Q: The target is the HemN C-terminal domain-containing protein from Devosia.

Target sequence: MGRDAVLEGAQPLDIEQLQLLAQGRSATASPQQLARIEAKGWLETVGGIHLITLTGRTLLERRPFNLG

Starting minibinder sequence: SNSLRRLKYRKGDREIEVEIVRLGENTYYFNIQVEDKNGKLRSKTVRNKDGSVILAKTFDEILKLAEKAVEEIIKEL

Here is the predicted structure of the unmutated complex.
């Protein structure tokens, strides 16, 4: 099981945004922050809509609790 | 959430997982997670030849497109 690539660089703001997306809610972070999350593979932008990916869901499942 | 289906595939000891997501009445999308040779889980972006996101108007259509994408990924593993 690969653990470090999924969690690498995750910060509390990333987790907060991904939790919103997993609940079907809109992201609230800046476009710059969302682009960084997308570059990690945790979300994808489709037609202007930000969507959590399976890898983003894996991050939420495996994250240290101190990240939120 | 509009996550309709999660499908798992395996090539040897590597896992591939697909999520089918409904974005709207006539708009479906998939995303893929792949286990690399070191056991790390990564998103695998699959796009149309023109670089656009693969979308379909029905669940059956997007499922066929996702299965085709998985077949191509399996050939590369």

A: Every structure and effect described here is a computed prediction, not a measurement.

Q: What does changing Glu17 to Asp, on the binder's second strand, do?

A: It is predicted to be tolerated, with no clear gain or loss. Glu17 rests against the target's Leu54, while Asp, with the same charge and one carbon fewer, hardly reaches it. That contact seems to matter little. The starting design stays the best so far.

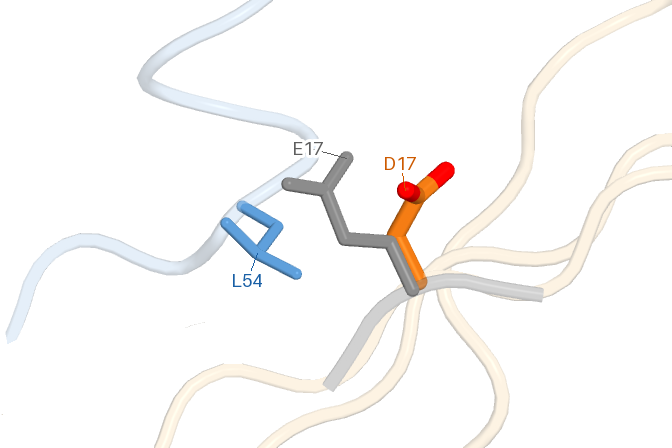
Binder Glu17 to Asp beside target Leu54, with the old side chain in gray, the new one in orange and the target in blue. Here and below, any dashes link polar atoms that lie close in one sampled model; only those that persist from model to model count as bonds in the text.

Q: What about Leu41 to Val, on the binder's fourth strand?

A: The modelled interaction gets stronger. Leu only grazes the target's Val6, Thr55, Thr58 and Arg62, whereas Val nestles against Val6 and Thr58. Target Arg62 also gains a salt bridge with binder Glu35 and a hydrogen bond with the backbone of binder Gly39. The smaller side chain may let these helical target residues sit closer. Val41 is carried forward.

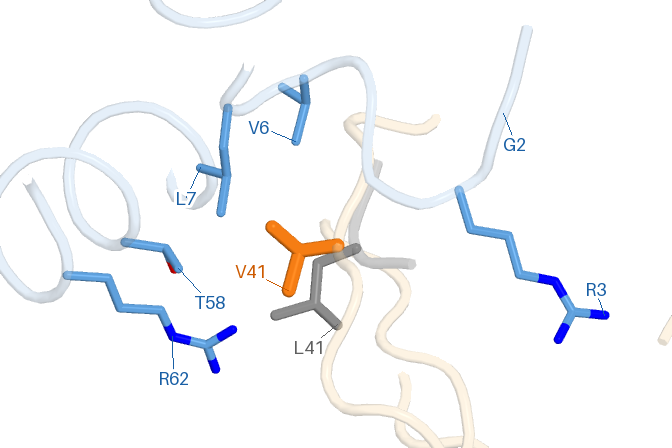
Binder Leu41 to Val, with target residues including Val6, Thr58 and Arg62.

Q: And Val53 to Leu, in a binder loop?

A: This is predicted to be very damaging. Val touches target Val46, and Leu reaches Leu51 too, but the binder shifts. Its first two residues gain hydrogen bonds to the target, while its Arg6 and Glu17 leave target Leu54 and its Leu23 leaves target Val46. The extra bulk apparently costs packing elsewhere.

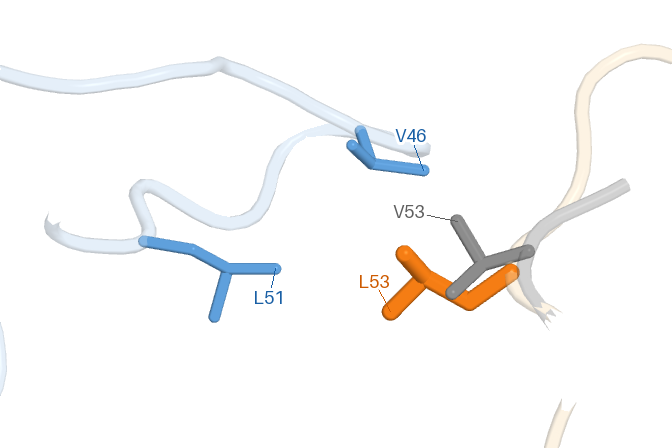
Binder Val53 to Leu near target Val46 and Leu51, with the old binder superimposed on the new pose.

Q: How does Gln33 to Arg, on the binder's third strand, fare?

A: It is predicted to impair binding. Like Gln, Arg lies against target Leu54 and hydrogen-bonds to Thr58, so its own contacts do not explain the loss. The cost may be indirect: binder Arg6 comes near the similarly positive target Arg57, and binder Ser43 loses its packing against target Gly41.

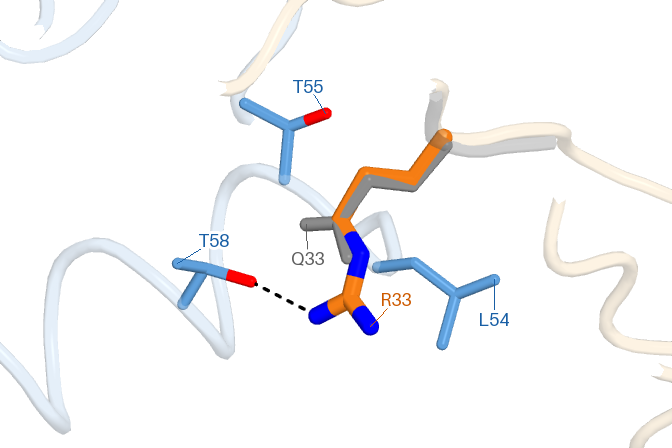
Binder Gln33 to Arg, with target Leu54, Thr55 and Thr58.

Q: What happens with Glu17 to Trp in the binder?

A: The modelled interaction gets much weaker. Despite its size, Trp only brushes target Leu54, where Glu sits snugly. Binder Val41 also loses target Val6, although binder Gln33 gains a hydrogen bond to target Thr55. Since Asp gives up the Leu54 contact harmlessly, the ring's bulk or the missing negative charge is the likelier cause.

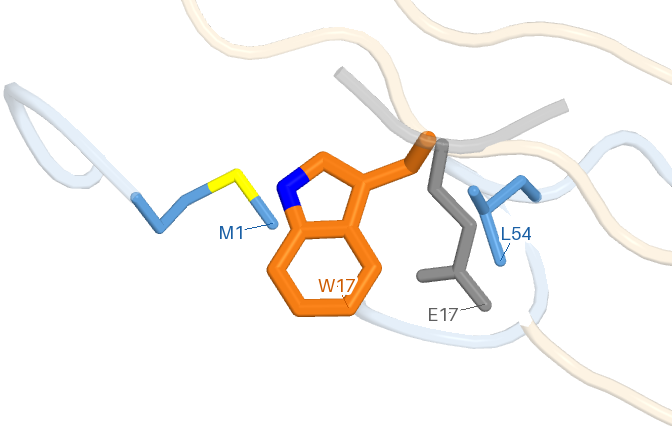
Binder Glu17 to Trp, with target Met1 and Leu54.

Q: And Glu19 to Gln, further along the binder's second strand?

A: The change is predicted to be damaging. Contact with target Leu54 remains, but the salt bridge to target Arg57 becomes a hydrogen bond from a neutral amide. Gln has nearly the shape of Glu, which suggests that the charge matters. A new hydrogen bond from binder Gln33 to the backbone of target Thr55 does not compensate.

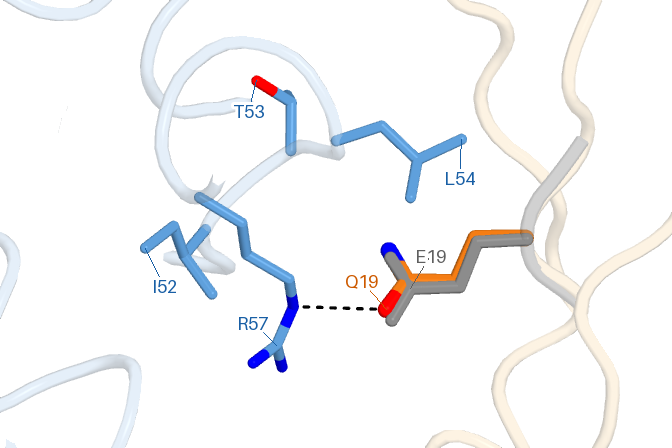
Binder Glu19 to Gln, with target Ile52, Thr53, Leu54 and Arg57.

Q: What does Arg47 to His do, in a binder loop?

A: It is predicted to impair binding severely. Arg47 forms a salt bridge with target Glu44, which the shorter, mostly neutral His is unlikely to replace. The variant cannot be placed reliably on the target, so its contacts are unknown.

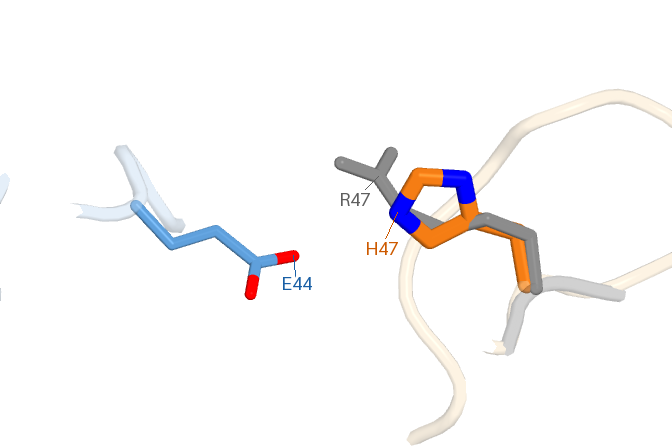
Binder Arg47 to His near target Glu44, with the variant superimposed on the earlier design's pose.

Q: How about Glu35 to Gln, on the binder's third strand?

A: The modelled interaction becomes far weaker. Glu35 pairs with the positive charge of target Arg62, which Gln scarcely contacts. The binder also shifts, bringing its Arg6 close to target Arg57. The salt bridge probably helps hold the binder in position.

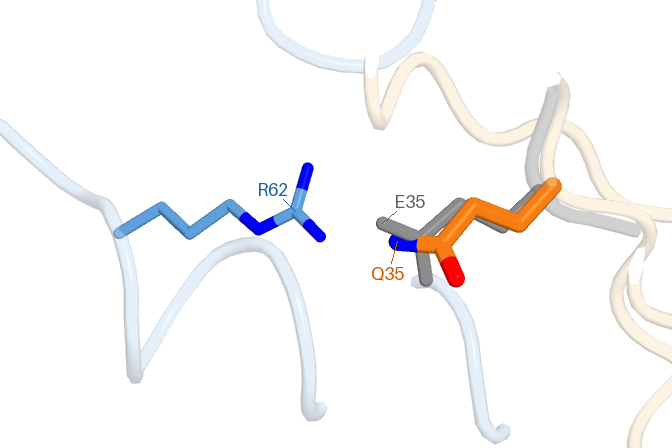
Binder Glu35 to Gln beside target Arg62.

Q: And Asn31 to Arg, on the same strand?

A: That is predicted to be highly damaging. Asn31 fits against target Thr53 and hydrogen-bonds to the backbone of Leu54. No dependable arrangement emerges for the variant, but a long, charged side chain plausibly lacks room where a small amide meets the target's main chain.

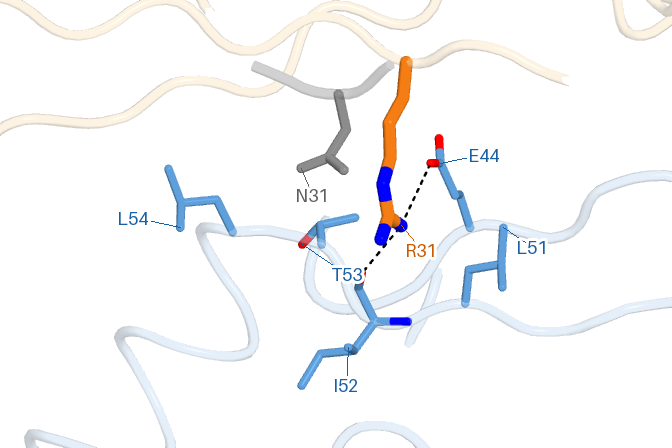
Binder Asn31 to Arg, with target residues including Glu44, Thr53 and Leu54.

Q: What comes of Val41 to Ile in the binder?

A: The modelled interaction is weaker than in the best design so far. Val contacts both Val6 and Thr58 of the target, while Ile keeps only Thr58. With Leu also doing worse than Val, this spot appears to suit the smallest of the three. Val41 stays.

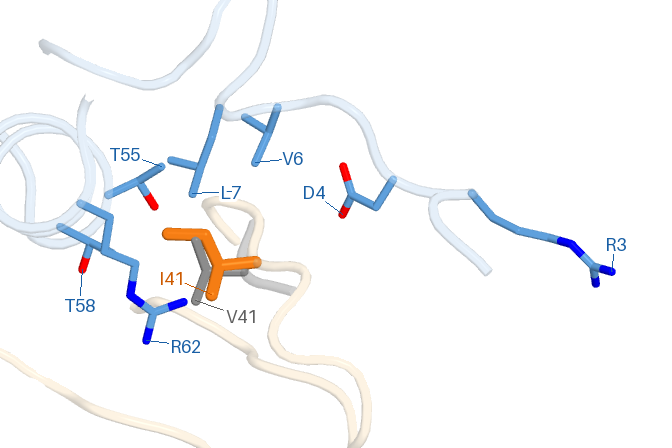
Binder Val41 to Ile, with target residues including Val6, Thr55, Thr58 and Arg62.

Q: What about the binder's Glu19 to Thr?

A: Binding is predicted to be greatly impaired. Glu19 supplies packing against target Leu54 and the salt bridge to Arg57. Thr is short and uncharged, so it may lack both the reach and the attraction, though the variant's placement is too uncertain to tell.

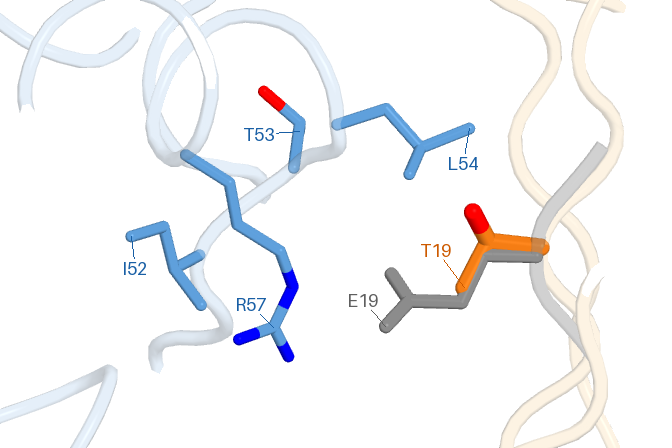
Binder Glu19 to Thr near target Leu54 and Arg57, with the variant superimposed on the earlier design's pose.

Q: And Glu19 to Asp?

A: It is predicted to be damaging. Asp keeps the charge and the contact with target Leu54, yet loses the salt bridge to target Arg57, which now has binder Arg6 nearby. Binder Gln33 gains a hydrogen bond to the backbone of target Thr55. Together, the Gln, Thr and Asp variants suggest that this position needs both charge and length.

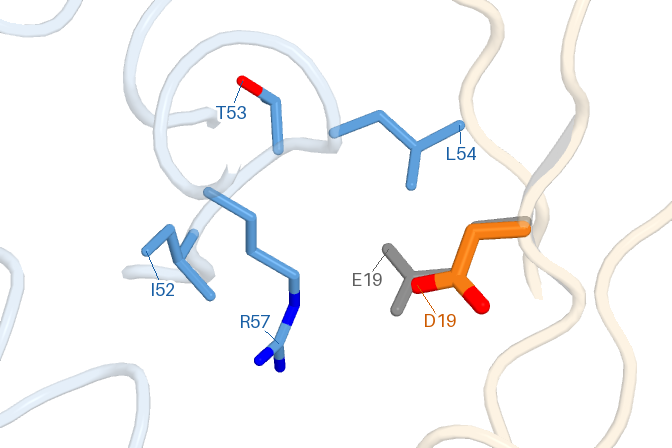
Binder Glu19 to Asp, with target Ile52, Thr53, Leu54 and Arg57.

Q: How does Val53 to Met in the binder turn out?

A: The modelled interaction weakens. Met touches target Val46 just as Val does, and binder Gln33 even gains hydrogen bonds to target Thr55, so the contacts offer no clear explanation. As with Leu, a larger side chain may suit this loop less well.

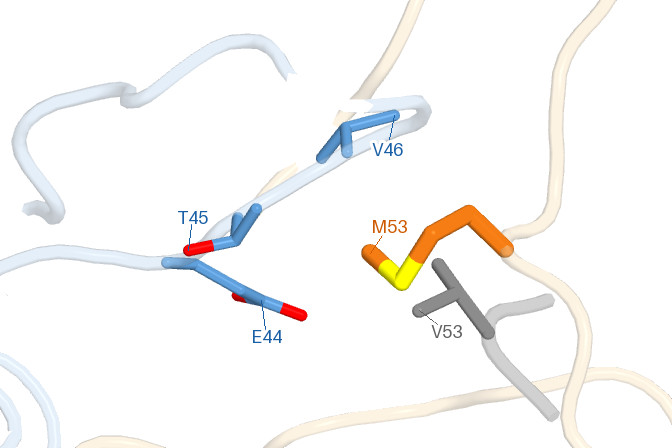
Binder Val53 to Met, with target Glu44, Thr45 and Val46.

Q: What does Ser43 to His do, on the binder's fourth strand?

A: It is predicted to be advantageous. Ser touches target Gly41 and hydrogen-bonds to its backbone and to target Thr55. His gives up the bond to Gly41 but lies against both Gly41 and Thr53 of the target, hydrogen-bonds to Glu44, and bonds to Thr55 through its own backbone. The polar ring probably covers these target loops more fully. His43 joins Val41 in the best design so far.

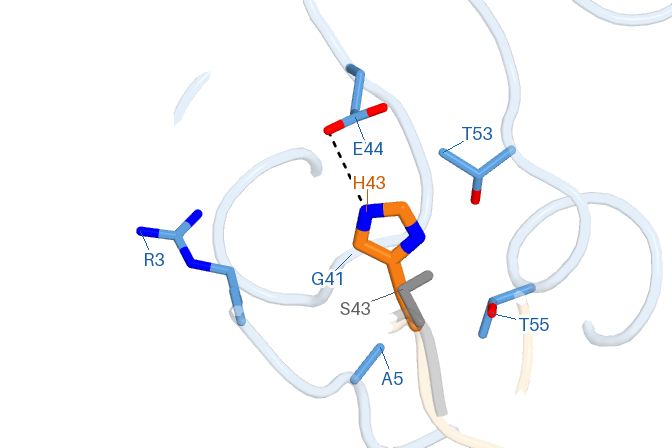
Binder Ser43 to His, with target residues including Gly41, Glu44, Thr53 and Thr55.

Q: And Lys40 to Asn, on that same strand?

A: This is predicted to improve binding. Lys40 touches target Ala5 in the starting design but has no consistent partner in the best design so far. Asn settles against target Gly2, and binder Gln33 gains a hydrogen bond to target Thr55. A short, neutral side chain may fit more easily beside the target's first helix. Asn40 is kept.

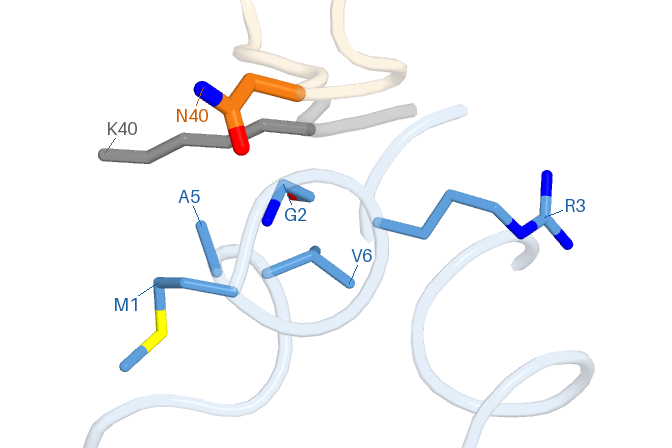
Binder Lys40 to Asn, with target residues including Gly2, Arg3 and Ala5.

Q: What about Val18 to Leu, on the binder's second strand?

A: The modelled interaction gets weaker. Both residues only skim target Leu54, and binder Gln33 gains a hydrogen bond to the backbone of target Thr55, so the contacts leave this unexplained. Val generally favors strands more than Leu does and may support the fold better.

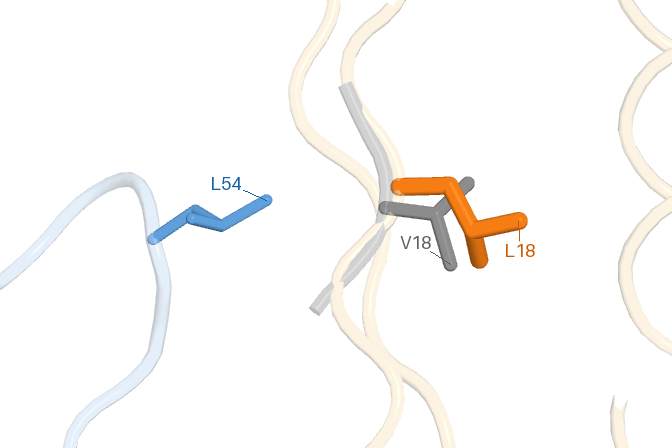
Binder Val18 to Leu near target Leu54.

Q: How does the binder's Arg47 to Asn fare?

A: It is predicted to impair binding. The salt bridge with target Glu44 disappears, and Asn finds no lasting contact. Binder His43 regains a hydrogen bond to Glu44, one that comes and goes between designs, but this does not make up the loss. Both replacements of Arg47 point to a need for a long, positive side chain.

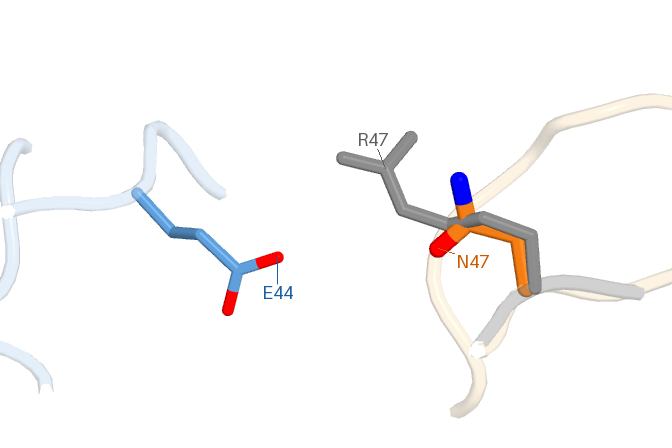
Binder Arg47 to Asn beside target Glu44.

Q: And Leu23 to Tyr, on the binder's second strand?

A: The modelled interaction gets much weaker. Leu sits against target Val46 and Leu51. Tyr keeps both and adds Ile49, and binder Gln33 bonds to the backbone of target Thr55, but binder Tyr29 loses its packing against target Glu44. The larger, more polar ring may crowd a hydrophobic patch that is already well filled.

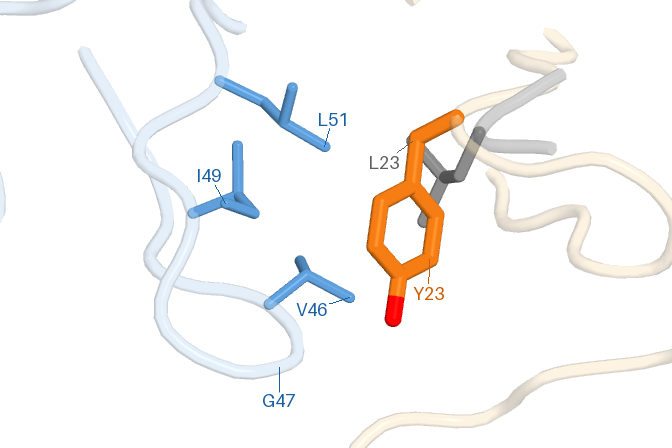
Binder Leu23 to Tyr, with target Val46, Gly47, Ile49 and Leu51.

Q: What happens with Gln33 to Ala in the binder?

A: The change is predicted to be damaging. Ala still touches target Leu54, but its methyl group cannot make Gln's hydrogen bonds to Thr55 and Thr58, which likely accounts for part of the loss. Binder Val41 also slips off target Val6, while binder His43 picks up the bond to target Glu44.

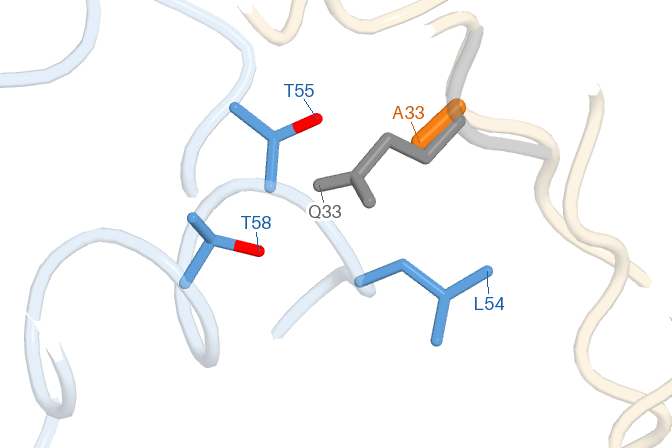
Binder Gln33 to Ala, with target Leu54, Thr55 and Thr58.

Q: Which design is best overall?

A: The one combining Leu41 to Val, Ser43 to His and Lys40 to Asn. Its modelled interaction is far stronger than the starting design's, and its interface is predicted with confidence.

Final sequence: SNSLRRLKYRKGDREIEVEIVRLGENTYYFNIQVEDKNGNVRHKTVRNKDGSVILAKTFDEILKLAEKAVEEIIKEL

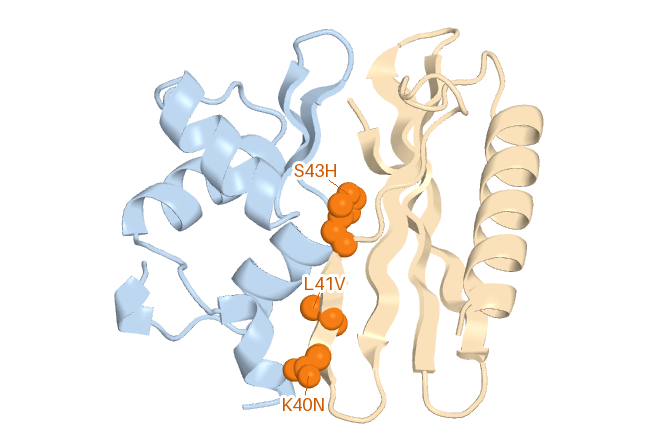
The whole final complex, with the target in pale blue, the binder in pale orange and the side chains that differ from the start as orange spheres.

Q: What does this target want from a binder?

A: The predictions favor three salt bridges: binder Glu19 to target Arg57, binder Glu35 to target Arg62, and binder Arg47 to target Glu44. They also favor moderately sized hydrophobic residues, with binder Leu23 and Val53 joining Tyr29 over the target's Val46 and Leu51 patch, and binder Val41 against target Val6 and Thr58.

Neutral polar residues complete the modelled interface. Binder Asn31 and Gln33 hydrogen-bond along the target helix from Leu54 to Thr58, binder His43 covers target Gly41 and Thr53, and binder Asn40 meets target Gly2.

The predictions argue against neutralizing or shortening the salt-bridging side chains, putting Arg at binder position 31 or 33, or trimming Gln33 to Ala. Binder position 17 accepts the smaller Asp, but added bulk there or at 18, 23, 41 or 53 is disfavored, even when it touches more of the target.